# An antibody Fv against an HxlR-type helix-turn-helix protein

An arginine near the start of one helix marked this site on a bacterial HTH hxlR-type domain-containing protein. In the starting design, it lay against two phenylalanines of the antibody's light chain.

Target sequence: MKVTNDICPVVSFTEMLGGRWKLIIINTLRNRGVVRFGQLASSIPNISRKVLTDQLKSLEGDNLISRKQYQQIPPKVEYSLTTKADGLCSVFKTIEDWIKKS

Starting Fv: VH: EVQLQQSGPELVKPGASVKMSCKASGYTFTDYFMHWVKQKPGQGLEWIGFIYSYNDGTKYNEKFKGKATLTSDKSSSTAYMELSSLTSKDSAVYYCARSDDDDIFAVYWGQGTTLTVSS VL: DVLMTQTPLSLPVSLGDQASISCRSSQSLTSEYGDTFLEWYLQKPGQSPKLLIYKASNRLSGVPDRFSGSGSGTDFTLKISRVEAEDLGVYYCFQSVDFQGTFGGGTKLEIK

Modelled complex:
Amino acid sequence: MKVTNDICPVVSFTEMLGGRWKLIIINTLRNRGVVRFGQLASSIPNISRKVLTDQLKSLEGDNLISRKQYQQIPPKVEYSLTTKADGLCSVFKTIEDWIKKS
Amino acid sequence: EVQLQQSGPELVKPGASVKMSCKASGYTFTDYFMHWVKQKPGQGLEWIGFIYSYNDGTKYNEKFKGKATLTSDKSSSTAYMELSSLTSKDSAVYYCARSDDDDIFAVYWGQGTTLTVSS
Amino acid sequence: DVLMTQTPLSLPVSLGDQASISCRSSQSLTSEYGDTFLEWYLQKPGQSPKLLIYKASNRLSGVPDRFSGSGSGTDFTLKISRVEAEDLGVYYCFQSVDFQGTFGGGTKLEIK
């Protein structure tokens, strides 16, 4: 007998992308391509360094962003979206359209 | 190679303002935060704030709000700090220092600018 | 505001001794995923500060391996396994958890 999993897509979405910060981070990367940590930090009001770091680690763990650390001293780090995250482009377009009409 | 060249020593009267500079070279000026740090003679280090020349965003230590104003000029790759309403307590060496990405707060330091507020 | 308490204020040592400097923060500097936003700086007499250790335990390139950093959460230590004359100066810990940095009060390393 197979066990079926009935996970609501909205529940899965909010577990992956919920909270104040994750969608904002992804949208910033969508608009800018490759960014540095400081660029993200300055673009997001009131986020702490500790919280931003945790949000980025969570998004990386879900394979929605890529973190590239260059082999140099001191290390240089860049963030960008993965191809998995490309599917969110239409979601962000829909959000924009809905907001403009509101 | 990264260099931060600060302006020369300043001798000013109490009540005046002073504007000191930090000219950056060897990197893209808009890519990193520029921090400012105070050190009174024989005393410890005190963070003043930063400016991010990419969007002119600033953050200040609460202690220096109203005292320090951070600006930048992208065309000359130069960061500025203005100190207002000077008193003898403002006599110190002031450093600029450049951040790096998510790992390091202040990896490159200028040579310091000595400010003396005359009695 | 994150307060940084550094001890001792002065640390006299003989050449070749181990030195240990303590830094304590008023709140955790360690993220959920284990990143620690703590740095150690050395300021030698007449010089600008220089970075030694970042993320609590990583030596900057060119820093001798006799320097080691450790700790997480709120308690941190800088150790110098065999003090040399060139190690004289004031050591500062520094935190930047909220992008608003705070230095410790400093520890002056002095040769007896």
């Amino acid at each position: 007998m197979k066990v079926t999993n009935d996970i609501c897509p909205v529940v899965s979405f909010t577990e992956m992308l919920g909270g104040r910060w994750k969608l904002i981070i992804i949208n910033t990367l969508r608009n800018r391509g490759v960014v540095r940590f400081g660029q993200l930090a300055s673009s997001i009001p009131n986020i702490s360094r500790k919280v931003l770091t945790d949000q980025l680690k969570s998004l990386e763990g879900d394979n929605l962003i890529s973190r590239k650390q260059y082999q140099q001293i001191p290390p240089k780090v860049e963030y960008s979206l993965t191809t998995k995250a490309d599917g969110l482009c239409s979601v962000f377009k829909t959000i924009e359209d809905w907001i403009k009409k509101s | 190679e990264v260099q931060l060249q600060q302006s020369g020593p300043e001798l000013v009267k109490p009540g005046a303002s002073v504007k000191m500079s930090c000219k950056a070279s060897g990197y893209t000026f808009t890519d990193y935060f520029m921090h400012w740090v105070k050190q009174k003679p024989g005393q410890g280090l005190e963070w003043i704030g930063f400016i991010y020349s990419y969007n002119d965003g600033t953050k200040y230590n609460e202690k220096f709000k109203g005292k320090a104003t951070l600006t930048s000029d992208k065309s000359s790759s130069t960061a500025y700090m203005e100190l207002s309403s000077l008193t003898s307590k403002d006599s110190a060496v002031y450093y600029c220092a450049r951040s790096d990405d998510d790992d390091i707060f202040a990896v490159y330091w200028g040579q310091g600018t000595t400010l003396t507020v005359s009695s | 505001d994150v307060l940084m308490t550094q001890t001792p204020l002065s640390l006299p040592v003989s050449l070749g001794d181990q030195a240990s400097i303590s830094c304590r923060s008023s709140q955790s500097l360690t993220s959920e995923y284990g990143d620690t936003f703590l740095e150690w700086y050395l300021q030698k007499p007449g010089q600008s500060p220089k970075l030694l250790i970042y993320k609590a335990s990583n030596r900057l390139s060119g820093v001798p391996d006799r320097f080691s950093g450790s700790g997480s959460g709120t308690d941190f230590t800088l150790k110098i396994s065999r003090v040399e004359a060139e190690d004289l100066g004031v050591y500062y810990c520094f935190q930047s958890v909220d992008f608003q940095g705070t230095f410790g009060g400093g520890t002056k390393l002095e040769i007896k």

Numbering is sequential along each chain. All structures, and all gains, losses and neutral effects, were computed rather than measured. Each variant was made from the best design so far, the parent, and compared with it.

## Around target R49

With heavy-chain Y108L and light-chain F37R, engagement of the target was predicted to be severely impaired. Light-chain F37 had rested against target R49, K50 and T53, while heavy-chain Y108 only grazed target P74. The variant could not be placed reliably. An arginine beside two basic residues would plausibly be repelled, though either substitution could have been responsible.

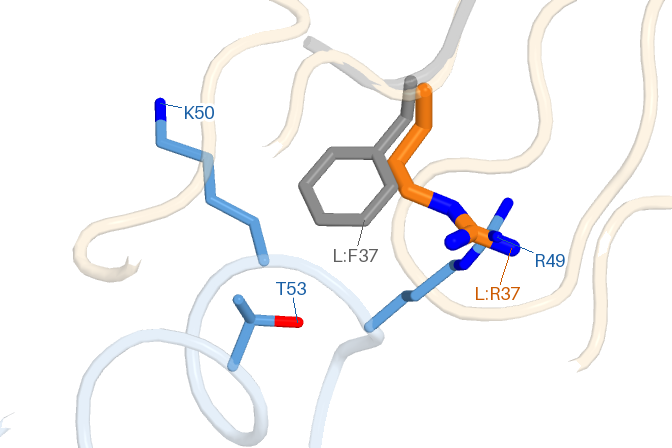
Light-chain F37R, overlaid on the parent's pose near target R49, K50 and T53, with the old side chain gray, the new one orange and target residues blue. Throughout, dashed lines are the polar contacts of just the one model drawn; the text counts only contacts that most of the models share.

Light-chain S96P read as a probable large loss in affinity. The serine had hydrogen-bonded to target R49, and the proline variant gave no trustworthy complex. Proline lacks a hydroxyl and restricts the backbone, so it may have both removed that bond and distorted CDR-L3.

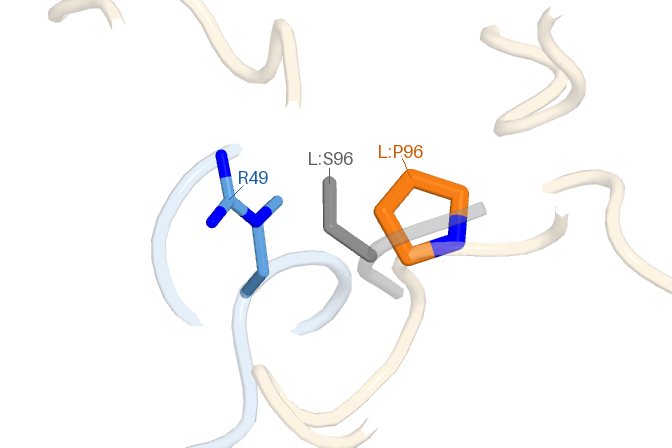
Light-chain S96P beside target R49.

With heavy-chain D102E, the target was modelled as better engaged, and this variant became the parent. Glutamate kept the aspartate's salt bridge to target R67, hydrogen bond to Y79 and packing against target F37. It added packing on target V77 and a backbone hydrogen bond to R49. The extra methylene probably let the same charge reach its partner while filling more space. Elsewhere, heavy-chain Y32 replaced V107 against target P74, and light-chain S28 gained a backbone hydrogen bond to target K50.

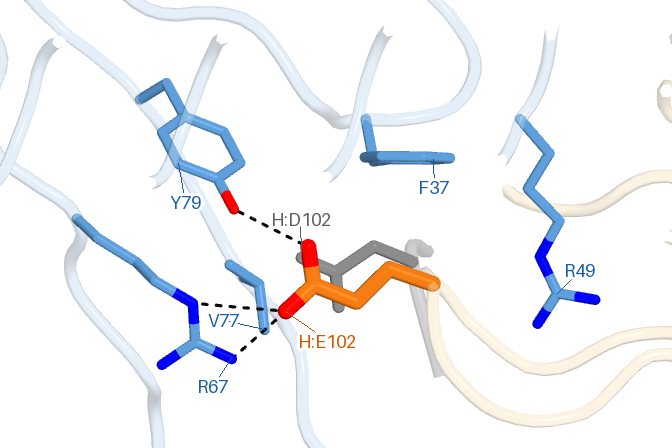
Heavy-chain D102E among target F37, R49, R67, V77 and Y79.

## The two helical faces

With heavy-chain N55D, predicted binding was about the same as the parent's, and the substitution was not kept. Both side chains hydrogen-bonded to target S42. A serine hydroxyl can donate to an amide or a carboxylate, which may explain the tolerance.

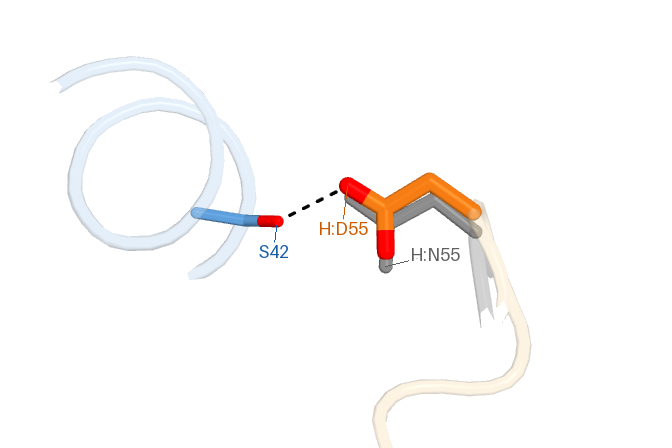
Heavy-chain N55D beside target S42.

Given heavy-chain D103G and light-chain F99Y, computed binding dropped sharply. Glycine kept the backbone hydrogen bond to target R49. The tyrosine held on to target A41 and R49 but lost the phenylalanine's contacts with target F37 and S48. The recently gained heavy-chain Y32 and light-chain S28 contacts also disappeared. Poorer packing or a more flexible CDR-H3 could account for the drop.

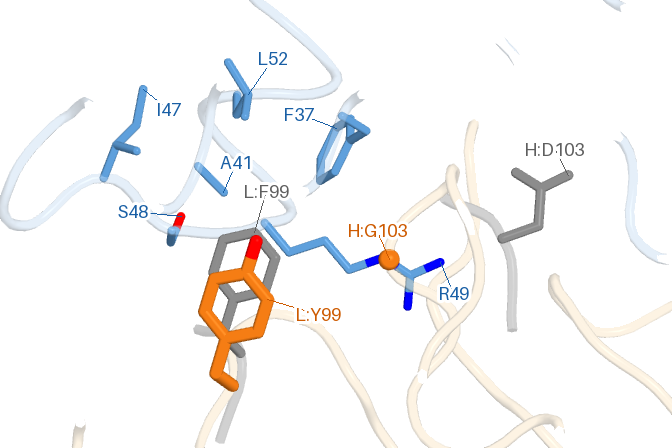
Light-chain F99Y and heavy-chain D103G near target F37, A41, S48 and R49.

For light-chain Y33H, the model indicated essentially unaltered binding, so the parent stayed. Histidine preserved the backbone hydrogen bond to target D54 and the packing along D54, K57 and S58. It added a side-chain hydrogen bond to D54, perhaps offset by the cost of drawing water away from two polar groups.

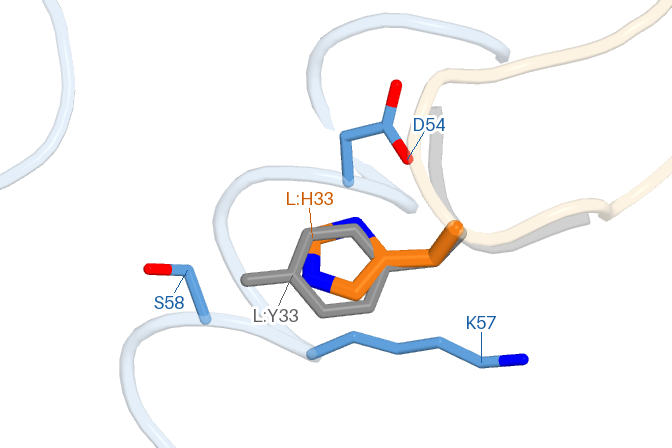
Light-chain Y33H against target D54, K57 and S58.

When the binder took on heavy-chain Y54V, its predicted engagement was impaired. The tyrosine had lain against target Q39, which the shorter valine hardly reached, and heavy-chain Y52 lost its hydrogen bond to the Q39 backbone. New hydrogen bonds from heavy-chain D31 and Y32 to target R36 and P74, respectively, apparently did not compensate.

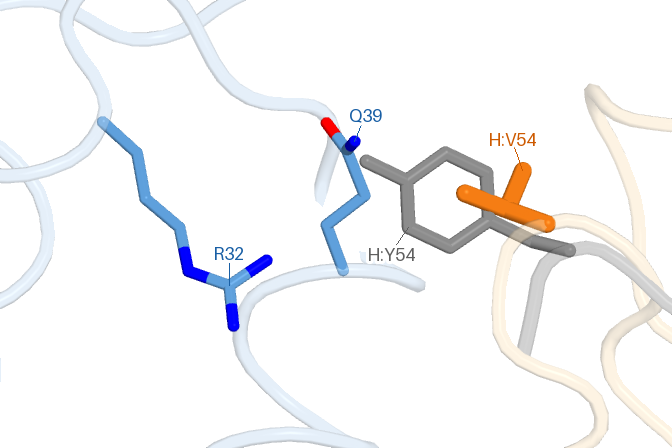
Heavy-chain Y54V near target R32 and Q39.

Heavy-chain S53A probably made no real difference to modelled affinity and was not kept. Neither residue made lasting contact with the target, consistent with a hydroxyl that contributed little.

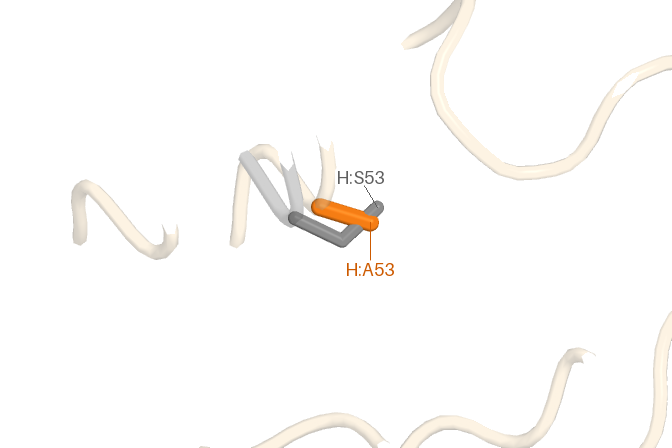
Heavy-chain S53A, with no target residue close enough to be drawn.

With light-chain S31Y and F99E, the target was predicted to be engaged far worse than by the parent. S31 had touched target K50 and hydrogen-bonded to D54, while F99 had nestled among target F37, A41, S48 and R49. No dependable pose emerged. A charge in that partly nonpolar niche and a bulky ring in place of serine were both plausible causes.

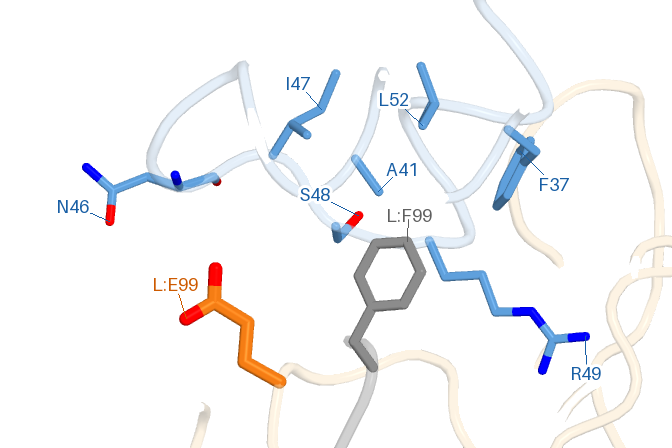
Light-chain F99E, overlaid on the parent's pose near target F37, A41, S48 and R49.

With heavy-chain G57F and light-chain Y33H, predicted binding was stronger, and both were carried into the new parent. The phenylalanine packed against target S42, where glycine had made no steady contact. Histidine again hydrogen-bonded to target D54, though it no longer touched S58. At target K50, a backbone hydrogen bond from light-chain T30 appeared and the packing of S31 vanished. Since Y33H alone had been neutral, the added ring was the likelier source of the gain, although G57F was never tested by itself.

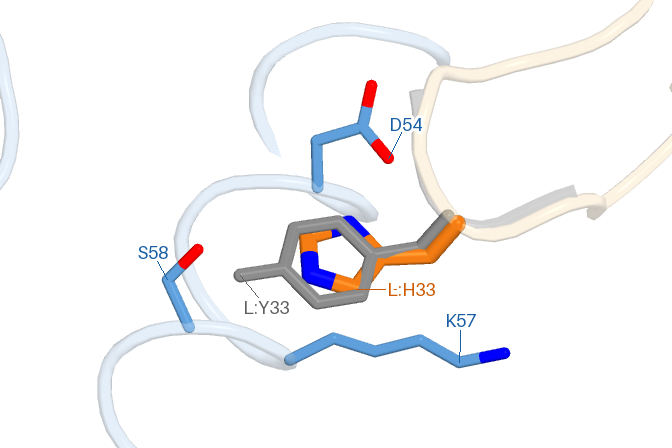
Light-chain Y33H beside target D54, K57 and S58.

## CDR-H2 and the light-chain loops

Given heavy-chain N55D and light-chain T36I, computed binding stayed level, and neither was kept. Aspartate maintained the hydrogen bond to target S42, while light-chain position 36 had no persistent target contact with either side chain.

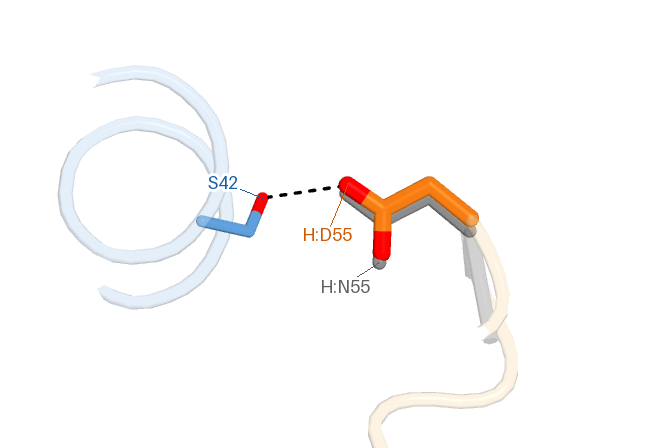
Heavy-chain N55D next to target S42.

For light-chain V97T and F99R, the model indicated greatly impaired binding. Threonine kept the backbone-to-backbone hydrogen bonds with target R49 and K50 and added packing on K50. Arginine lost contact with target F37 and S48 and put a positive charge against R49, making it the more suspect of the pair. Heavy-chain D31 also lost its salt bridge to target R36, although Y32 now packed there. The contacts of heavy-chain Y54 with target Q39 and light-chain T30 with target K50 disappeared too.

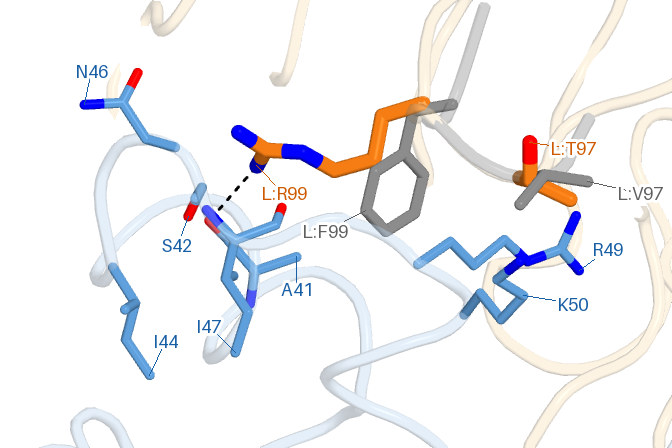
Light-chain F99R and V97T near target A41, R49 and K50.

When the binder took on heavy-chain S53A and N55D, its predicted engagement was preserved, and the parent stayed. Position 53 remained away from the target and position 55 still bonded to target S42, as in the single substitutions.

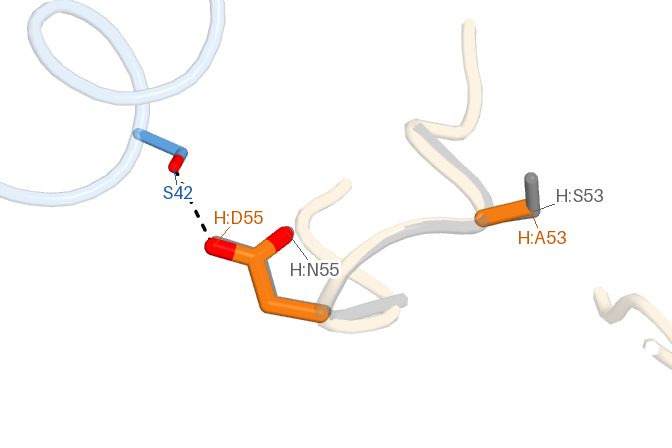
Heavy-chain N55D and S53A near target S42.

Heavy-chain N55D alone, now on the parent carrying heavy-chain F57, again read as no real change in predicted affinity and was not kept. The hydrogen bond to target S42 persisted, suggesting that charge mattered little even with the new ring nearby.

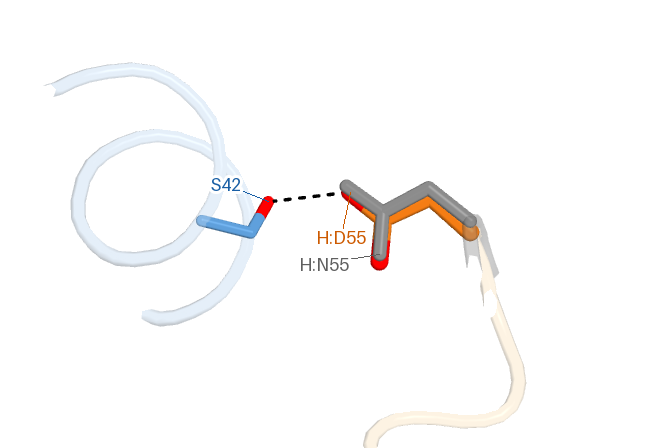
Heavy-chain N55D facing target S42.

With light-chain E32I and F99Y, the target was modelled as less well engaged than by the parent. Isoleucine kept the backbone hydrogen bond to target D54 and removed a close pairing of like charges, but gave up packing on D54. This time the tyrosine retained all the phenylalanine's contacts. Light-chain T30 lost its bond to target K50, while S31 packed on K50 and H33 bonded to target S58. These mixed changes did not clearly explain the decline.

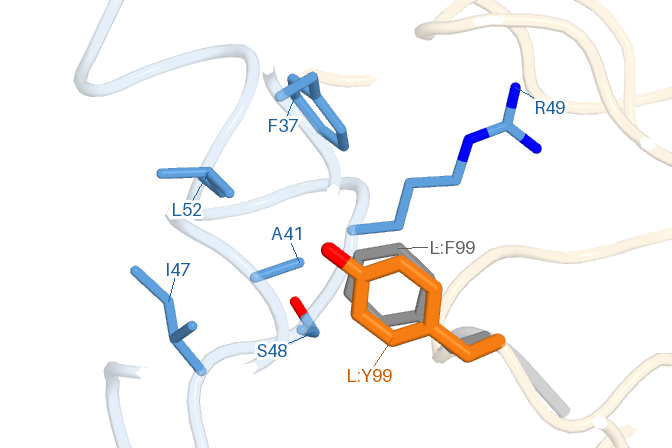
Light-chain F99Y among target F37, A41, S48 and R49.

With light-chain T30R and D35Y, predicted binding was much weaker than the parent's. Arginine kept the backbone hydrogen bond to target K50. Tyrosine still packed on target T53 but could not replace the aspartate's salt bridge to target K57. Together they made CDR-L1 more positive opposite a basic helix, a likely reason for the loss, though neither was tested alone.

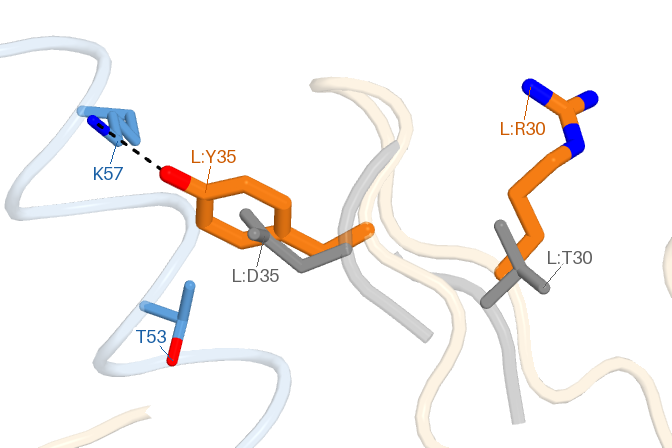
Light-chain D35Y and T30R near target T53 and K57.

Given light-chain S31G, computed binding stayed level, and the substitution was not kept. Glycine lost the serine's hydrogen bond to target D54 and only brushed K50 and D54. Light-chain T30 lost its bond to target K50, while H33 gained one to target S58. The serine seemed dispensable, perhaps because light-chain E32 and H33 also held D54.

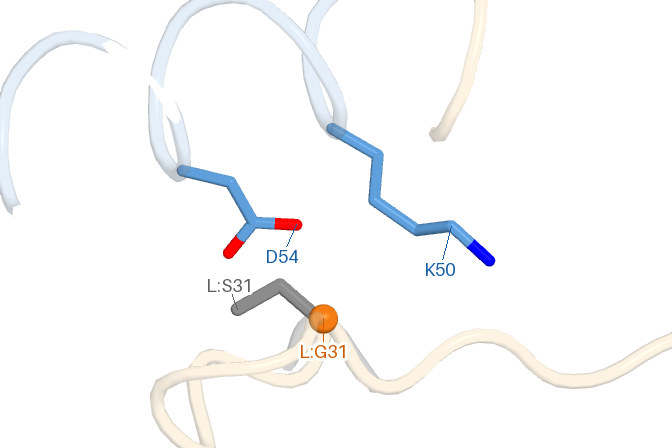
Light-chain S31G near target K50 and D54.

## The whole interface

The best design carried heavy-chain D102E and G57F with light-chain Y33H. It was predicted to bind far better than the starting Fv, with moderate confidence in the modelled interface.

Best design: VH: EVQLQQSGPELVKPGASVKMSCKASGYTFTDYFMHWVKQKPGQGLEWIGFIYSYNDFTKYNEKFKGKATLTSDKSSSTAYMELSSLTSKDSAVYYCARSDDEDIFAVYWGQGTTLTVSS VL: DVLMTQTPLSLPVSLGDQASISCRSSQSLTSEHGDTFLEWYLQKPGQSPKLLIYKASNRLSGVPDRFSGSGSGTDFTLKISRVEAEDLGVYYCFQSVDFQGTFGGGTKLEIK

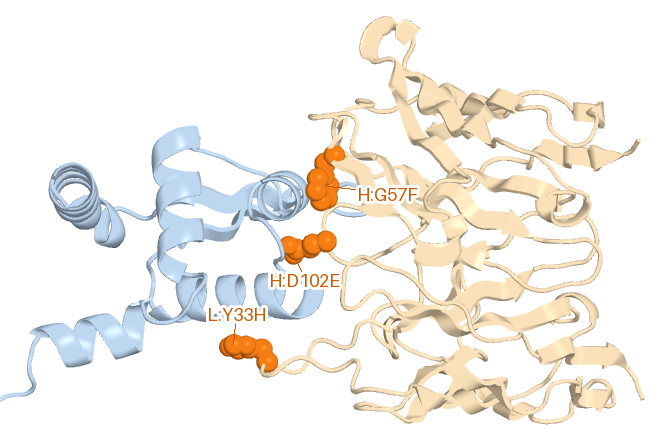
The whole complex, with the target pale blue, the binder pale orange and side chains that differ from the start as orange spheres.

The predictions favored acidic side chains opposite the target's basic residues. Heavy-chain E102 suited target R67 and Y79 better than aspartate did. Heavy-chain D31 and D101 paired with target R36, though neither was varied, and light-chain D35 paired with target K57.

They also favored aromatic rings on the helices: heavy-chain Y54 on target Q39, probably heavy-chain F57 on target S42, and light-chain F37 and F99 around target R49. Every variant replacing either light-chain phenylalanine fared worse, although each carried a second substitution. Light-chain S96 and the backbone of V97 supplied hydrogen bonds in the same region.

Heavy-chain positions 53 and 55 and light-chain positions 31, 33 and 36 tolerated modest changes. The predictions argued against proline at light-chain 96, a short side chain at heavy-chain 54 and, less directly, charge at light-chain 99 or added positive charge facing target R49, K50 and K57.